# Fitting a two-helix minibinder to a uracil-DNA glycosylase-like protein

The binder covers one face of a helix, and the loops beside it, on a uracil-DNA glycosylase-like domain-containing protein from Candidatus Woesearchaeota. Leucines lie along this face, bordered by lysines, serines and a glutamate.

Target sequence: MKKESKMNNKLLLIGGYPKGYEEPFHTKTPSGKILRGILKKNKIEAVLFDLWCNEKEENREKLSSKIKLKLLEYHKKGFILVALGRKVQRVLNNYSLPCNYLPHPASRNKNLVLDLEKGLRELNGKL

Starting binder, 65 residues: NELTEEERRRRERRRVLQQLRLLADIAVDMARESAENGGRPPSPDIIRALVNTLIDLVRQLRAVL

Backbone model:
């Protein structure tokens, strides 16, 4: 059996902080339900990642050297870095780390959630 | 839009050099964070990840010279 002939991009979906749960975009959060639902519906594989450990650190908007190194490692490995929301995008741009922007999955605007799904499909199918 | 082999190599070289610059900045940040935290060094795992990333980027750079 031939290894998958259709190559999907490697996606790193970057959020803020895990909201008291042990993983990014936990299924019990509104954002986690929406994001993971989109990924499952569209059969998109992605690594989910948070920049901060809690709300206090997110409000400071400073990235530790450990987090910067992890992001660089993903980028070097060929992952497409995807900032979910404008805050994450701004913070990553401050460190000159190239990233794509998509709307945050907890947006109350349904058009933004549709834009998120469309963007994820487009990024997943490149290459 | 197809790229010539030479243009593809130049873009890859630029990407690797930019990543090396970012890695150097991260190393400086680690030193600053250590100084701010009573001189505590980064964990061995973090140091190993930094060194492995450097080695890998140098190898990638050599491949596109």

All structures are computed, and every change in binding is a model's prediction rather than a measurement. Each step mutates the baseline, the best design so far. Residues discussed here belong to the binder if numbered below 60, and to the target otherwise.

## The helix face and its borders

What would you expect from changing alanine 49 to glycine and leucine 50 to phenylalanine?

Expect stronger binding, probably. Gly49 only grazes the target's Leu69 and Glu73, as alanine did, and Phe50 makes less contact with Leu69 than leucine did. These contacts do not explain the gain, but both mutations enter the baseline.

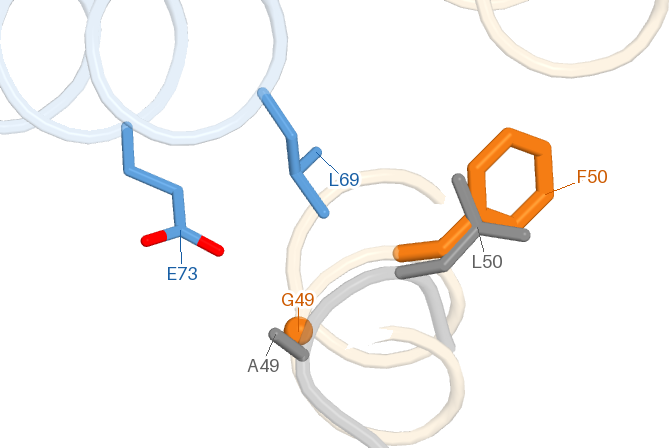
Alanine 49 to glycine and leucine 50 to phenylalanine near Leu69 and Glu73, with old side chains gray, new ones orange and target residues blue. In every panel, a dashed line is a polar contact in that particular model; the text counts only contacts that most of the models share.

Does changing isoleucine 26 to tyrosine and leucine 57 to valine help or harm binding?

It harms predicted binding greatly, leaving no reliable placement for the binder. Ile26, on the first helix, rests against the target's Lys68 and Leu69; Leu57, on the second, meets Lys76. Tyrosine may be too bulky, or valine too short.

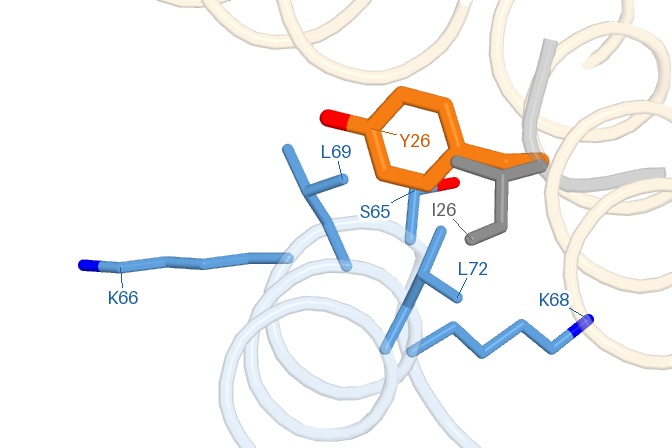
Isoleucine 26 to tyrosine beside the target's Lys68, Leu69 and Leu72.

Does changing phenylalanine 50 to tryptophan and threonine 53 to aspartate improve complementarity?

No, predicted binding worsens. Trp50 gains contact with Leu69, but position 53 gives up threonine's packing against Leu72 and Lys76. Asp53 forms a salt bridge with Lys76 while sitting near the negative Glu73, so repulsion may offset that attraction.

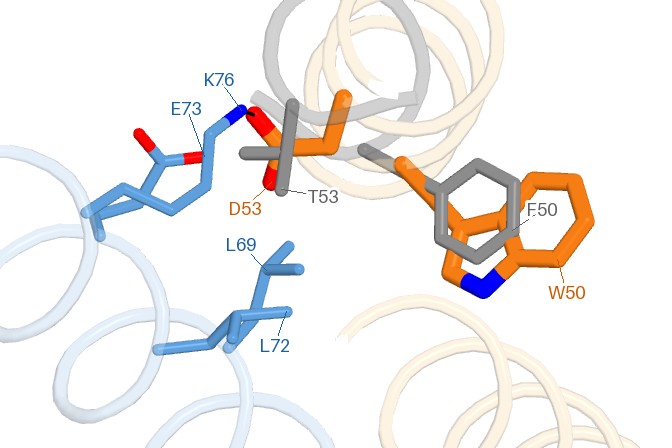
Phenylalanine 50 to tryptophan and threonine 53 to aspartate near the target's Leu69, Glu73 and Lys76.

Would changing glutamine 18 to histidine, aspartate 29 to serine and isoleucine 46 to leucine loosen the hold?

No, the modelled hold tightens. Where glutamine only brushed the target's Ser96, His18 lies against it and hydrogen-bonds to its backbone. Ser29 replaces a salt bridge to Lys68 with a hydrogen bond. Position 46 shifts from Lys66 to Ser65 and Leu69, a natural partner for leucine. The binder's Leu22 also reaches Ser96, and its Glu36 pairs with Lys62. All three mutations join the baseline, with the credit undivided.

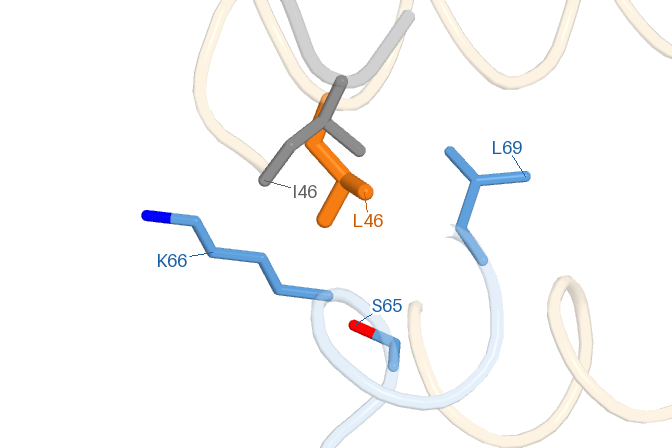
Isoleucine 46 to leucine beside the target's Ser65, Lys66 and Leu69.

## Around Leu69 and Leu72

What should follow from changing histidine 18 to tyrosine and isoleucine 26 to histidine?

Expect much weaker binding; the model cannot settle on a complex. Tyrosine may not reproduce His18's bond to Ser96, and a polar ring at 26 probably suits the target's Leu69 and Leu72 less well than isoleucine.

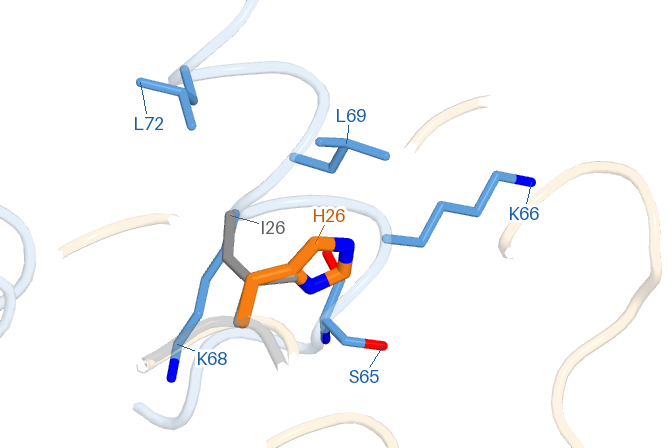
Isoleucine 26 to histidine, laid onto the baseline pose near the target's Lys68, Leu69 and Leu72.

Is binding helped or harmed by changing leucine 22 to lysine, phenylalanine 50 to asparagine and leucine 57 to proline?

It is predicted to suffer badly, with no dependable arrangement found. Leu22 nestles against the target's Leu72, Ser96 and Leu97, a largely nonpolar setting for a charge. Asn50 removes an oily side chain near Leu69, and Pro57 may distort the second helix.

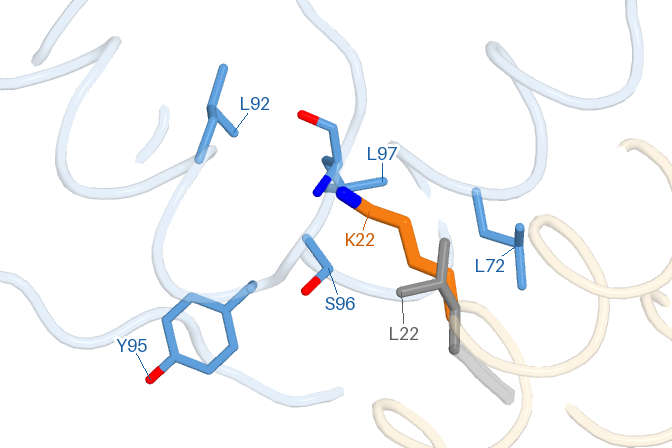
Leucine 22 to lysine, laid onto the baseline pose near the target's Leu72, Ser96 and Leu97.

Does the fit improve on changing isoleucine 26 to arginine, glutamate 36 to glycine and leucine 57 to tyrosine?

No, predicted binding falls sharply and the binder's position becomes uncertain. Arginine would bring positive charge beside Lys68 and the target's leucines. Glycine cannot keep Glu36's salt bridge to Lys62, and tyrosine may crowd Lys76.

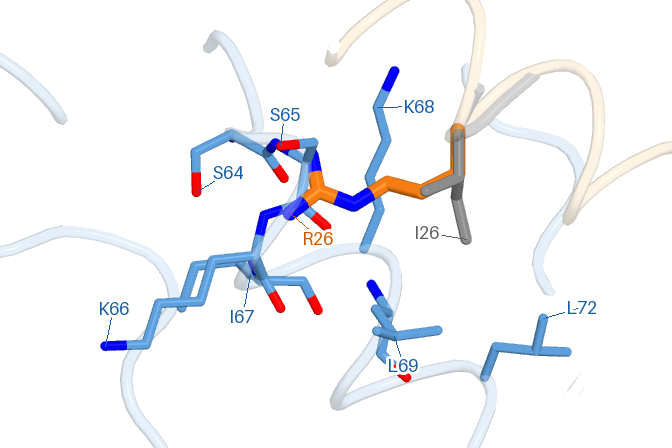
Isoleucine 26 to arginine, laid onto the baseline pose near the target's Lys68, Leu69 and Leu72.

## The two ends of the target helix

Would you expect a looser hold from changing glutamine 19 to aspartate, leucine 46 to tyrosine and leucine 57 to glutamine?

Yes, a far looser one is predicted. The shorter Asp19 keeps Leu72 but loses His75 and Lys76. Tyr46 adds hydrogen bonding to Ser65, and Gln57 trades packing against Lys76 for a hydrogen bond. The Glu36–Lys62 salt bridge also disappears. The new bonds apparently cannot make up for the losses.

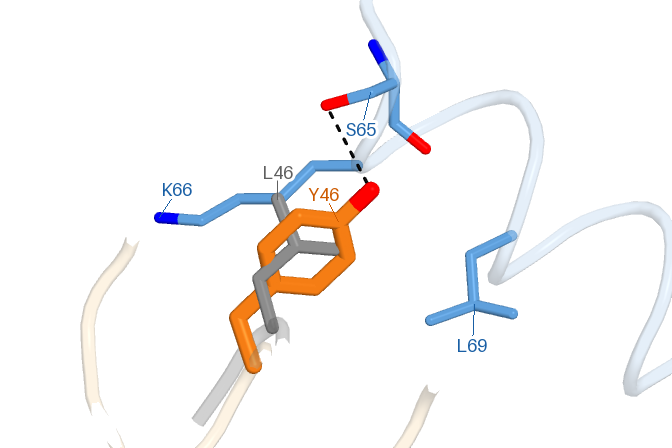
Leucine 46 to tyrosine beside the target's Ser65, Lys66 and Leu69.

What would you expect on changing methionine 30 to glutamate and glutamate 33 to aspartate?

Expect binding to weaken considerably. Glu33 hydrogen-bonds to both the side chain and backbone of the target's Ser65, whereas the shorter Asp33 pairs with Lys62 instead. Glu30 bonds to Ser65, which methionine only skimmed, but the His18–Ser96 and Glu36–Lys62 links vanish. Reach seems to matter at 33, beyond charge alone.

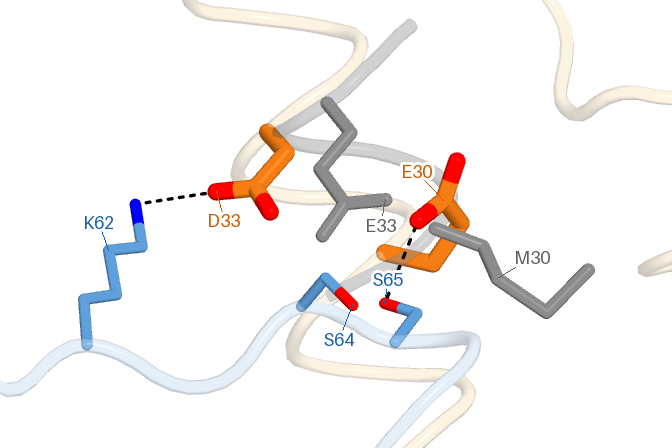
Methionine 30 to glutamate and glutamate 33 to aspartate near the target's Lys62, Ser64 and Ser65.

Does changing glutamine 19 to proline, methionine 30 to tyrosine and glycine 49 to isoleucine help or harm?

It does severe predicted harm, and no credible complex emerges. Proline would remove Gln19's reach across Leu72, His75 and Lys76 and could kink the first helix. Positions 30 and 49 make only glancing contacts, but may lack room for larger side chains.

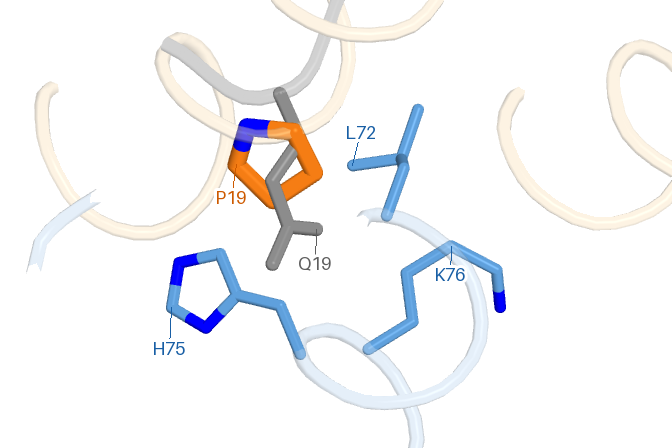
Glutamine 19 to proline, laid onto the baseline pose near the target's Leu72, His75 and Lys76.

Does changing glutamine 19 to methionine and alanine 27 to glycine improve complementarity?

No, predicted binding is far worse, with no trustworthy docking. Methionine is about as long as glutamine and could plausibly cover the same patch. Ala27 has no consistent target contact, but glycine there might destabilize the first helix.

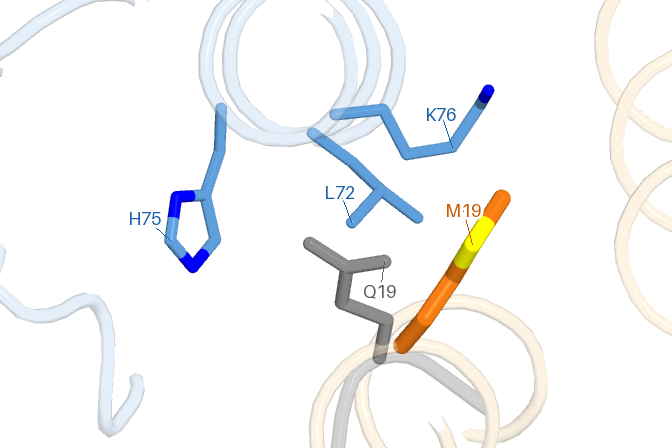
Glutamine 19 to methionine, laid onto the baseline pose near the target's Leu72, His75 and Lys76.

Would changing glutamine 19 to methionine and arginine 32 to glutamate loosen the hold?

No, it is predicted to tighten, and both mutations pass into the baseline. Met19 covers Leu72, His75 and Lys76, as glutamine did, with a more hydrophobic side chain. Neither residue at 32 contacts the target consistently, though glutamate may suit the lysine-rich surface. Either could supply the gain. Since methionine is tolerated here, Gly27 becomes the likelier cause of the previous loss.

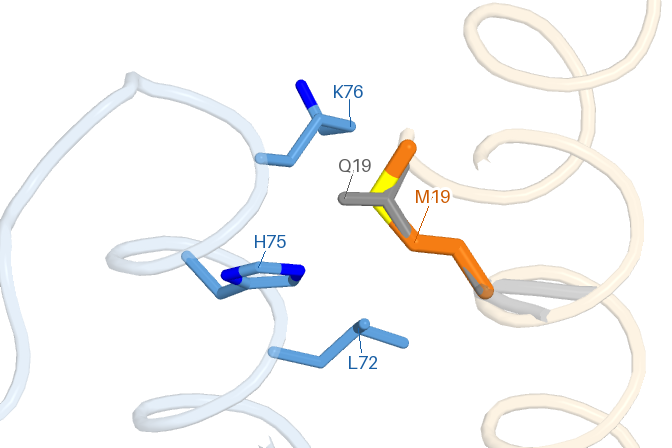
Glutamine 19 to methionine beside the target's Leu72, His75 and Lys76.

## Along the binder's first helix

What would you expect from changing leucine 22 to glutamate and glutamate 36 to tyrosine?

Weaker binding is likely. Leu22 lies against the target's Leu72, Tyr95 and Ser96; glutamate contacts Ser96 and Leu97 but abandons the leucine and aromatic ring that suited a nonpolar partner. Tyr36 forfeits the salt bridge to Lys62 and finds no lasting replacement.

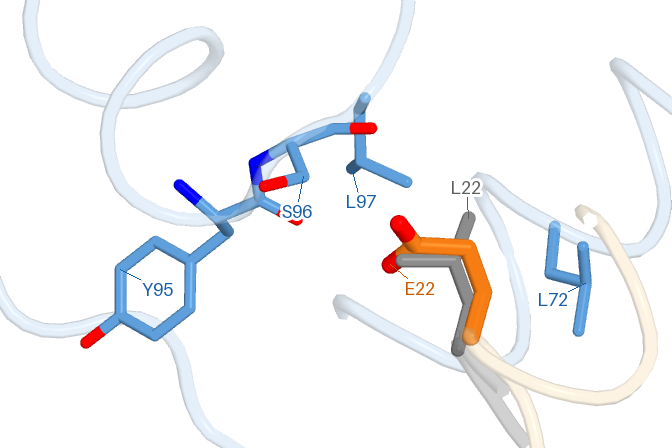
Leucine 22 to glutamate near the target's Leu72, Tyr95, Ser96 and Leu97.

Does it help or harm to change isoleucine 26 to methionine and glutamate 36 to alanine?

It harms modelled binding heavily. Met26 keeps Lys68 and Leu69 but loses Leu72, while Ala36 drops the link to Lys62. The binder's Asp25 also loses its salt bridge to Lys68, and Leu22 leaves Tyr95. Isoleucine's branched shape may matter alongside its hydrophobicity.

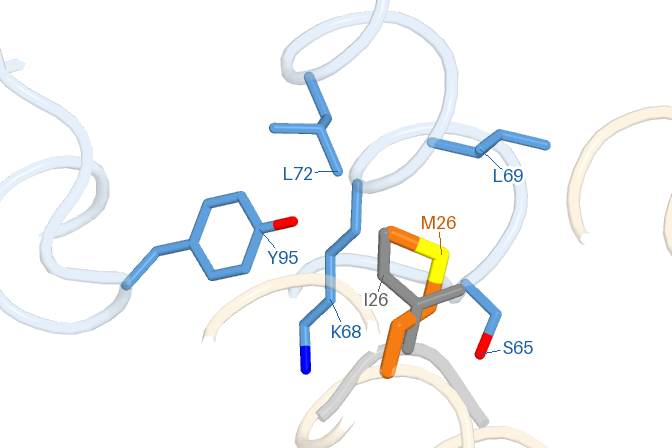
Isoleucine 26 to methionine near the target's Lys68, Leu69 and Leu72.

Is the fit better after changing leucine 23 to valine, aspartate 25 to phenylalanine and isoleucine 26 to threonine?

No, predicted binding is much worse. The shorter Val23 scarcely reaches Leu72, and Phe25 gives up the salt bridge to Lys68. Thr26 keeps Leu69, meets Ser65 and hydrogen-bonds to Tyr95, but loses Lys68 and Leu72. Uncovering Leu72 probably contributes.

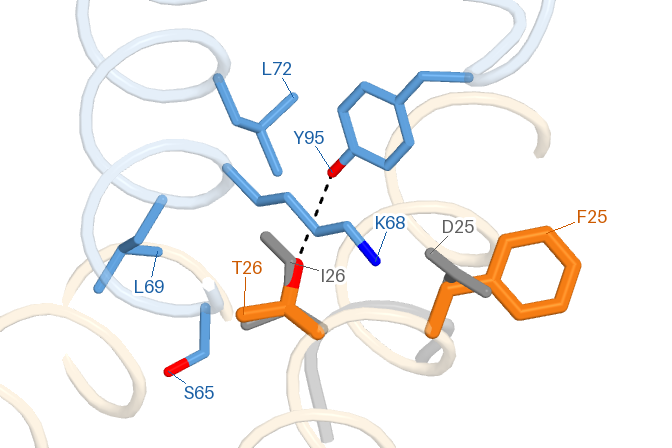
Aspartate 25 to phenylalanine and isoleucine 26 to threonine near the target's Lys68, Leu72 and Tyr95.

Would changing leucine 22 to threonine, leucine 23 to tyrosine and serine 29 to proline loosen the hold?

Yes, the predicted loss is large, and the model finds no convincing placement. Both leucines touch the target's Leu72, where threonine may be too small and tyrosine too large. Proline removes Ser29's hydrogen bond to Lys68 and could break the helix.

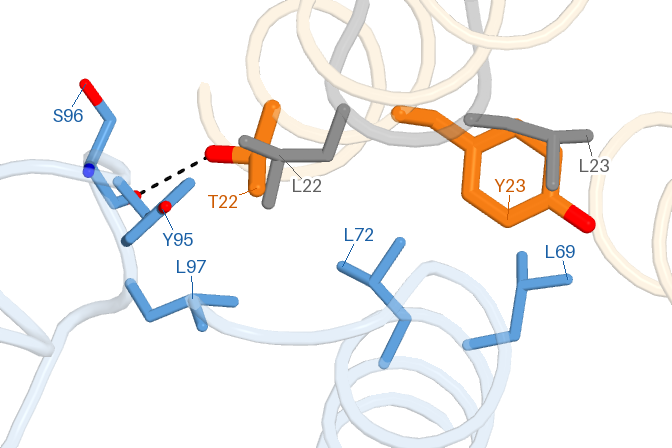
Leucine 22 to threonine and leucine 23 to tyrosine near the target's Leu72, Tyr95 and Ser96.

What should follow from changing glutamate 33 to glutamine and leucine 46 to serine?

Expect far weaker binding. Gln33 still bonds to the side chain of Ser65 but loses its backbone, plausibly because an amide accepts hydrogen bonds less strongly than a carboxylate. Leu46 covers Ser65, Lys66 and Leu69, whereas little Ser46 only brushes the latter two.

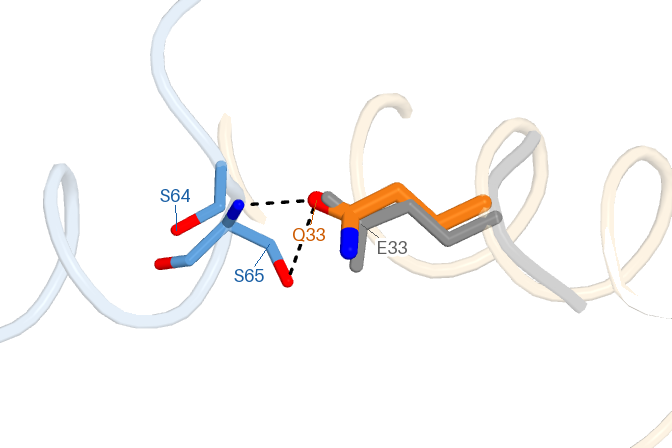
Glutamate 33 to glutamine beside the target's Ser64 and Ser65.

## What this surface asks of a binder

The best design comes from step 12 and carries His18, Met19, Ser29, Glu32, Leu46, Gly49 and Phe50. Its modelled interface is confident, and its predicted binding is far better than at the start.

Final binder: NELTEEERRRRERRRVLHMLRLLADIAVSMAEESAENGGRPPSPDLIRGFVNTLIDLVRQLRAVL

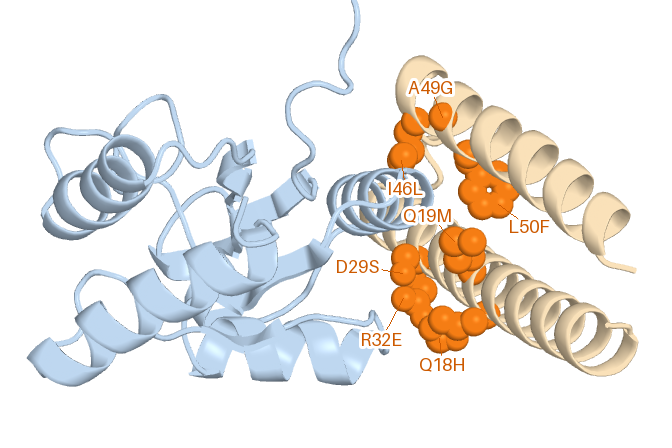
The final complex, with the target pale blue, the binder pale orange and side chains that differ from the start as orange spheres.

Because mutations always come in groups, preferences at single positions are inferences. The predictions favor a hydrophobic center: binder Met19, Leu22, Leu23 and Ile26 around the target's Leu72, with Ile26 and Leu46 covering Leu69. Every variant replacing Ile26 fares far worse, as does every one replacing Leu57, which rests against Lys76.

Around that center, they favor polar side chains with the reach to meet their partners: His18 at the Ser96 backbone, Ser29 at Lys68, and Glu33 at Ser65. The acidic Asp25, Glu36 and Asp56 pair with the target's Lys68, Lys62 and Lys76, respectively.

They disfavor charged or polar replacements in the center, shorter side chains at 23, 33 and 46, an acid near the target's Glu73, prolines within the helices, and glycine at 27, although glycine is tolerated at 49.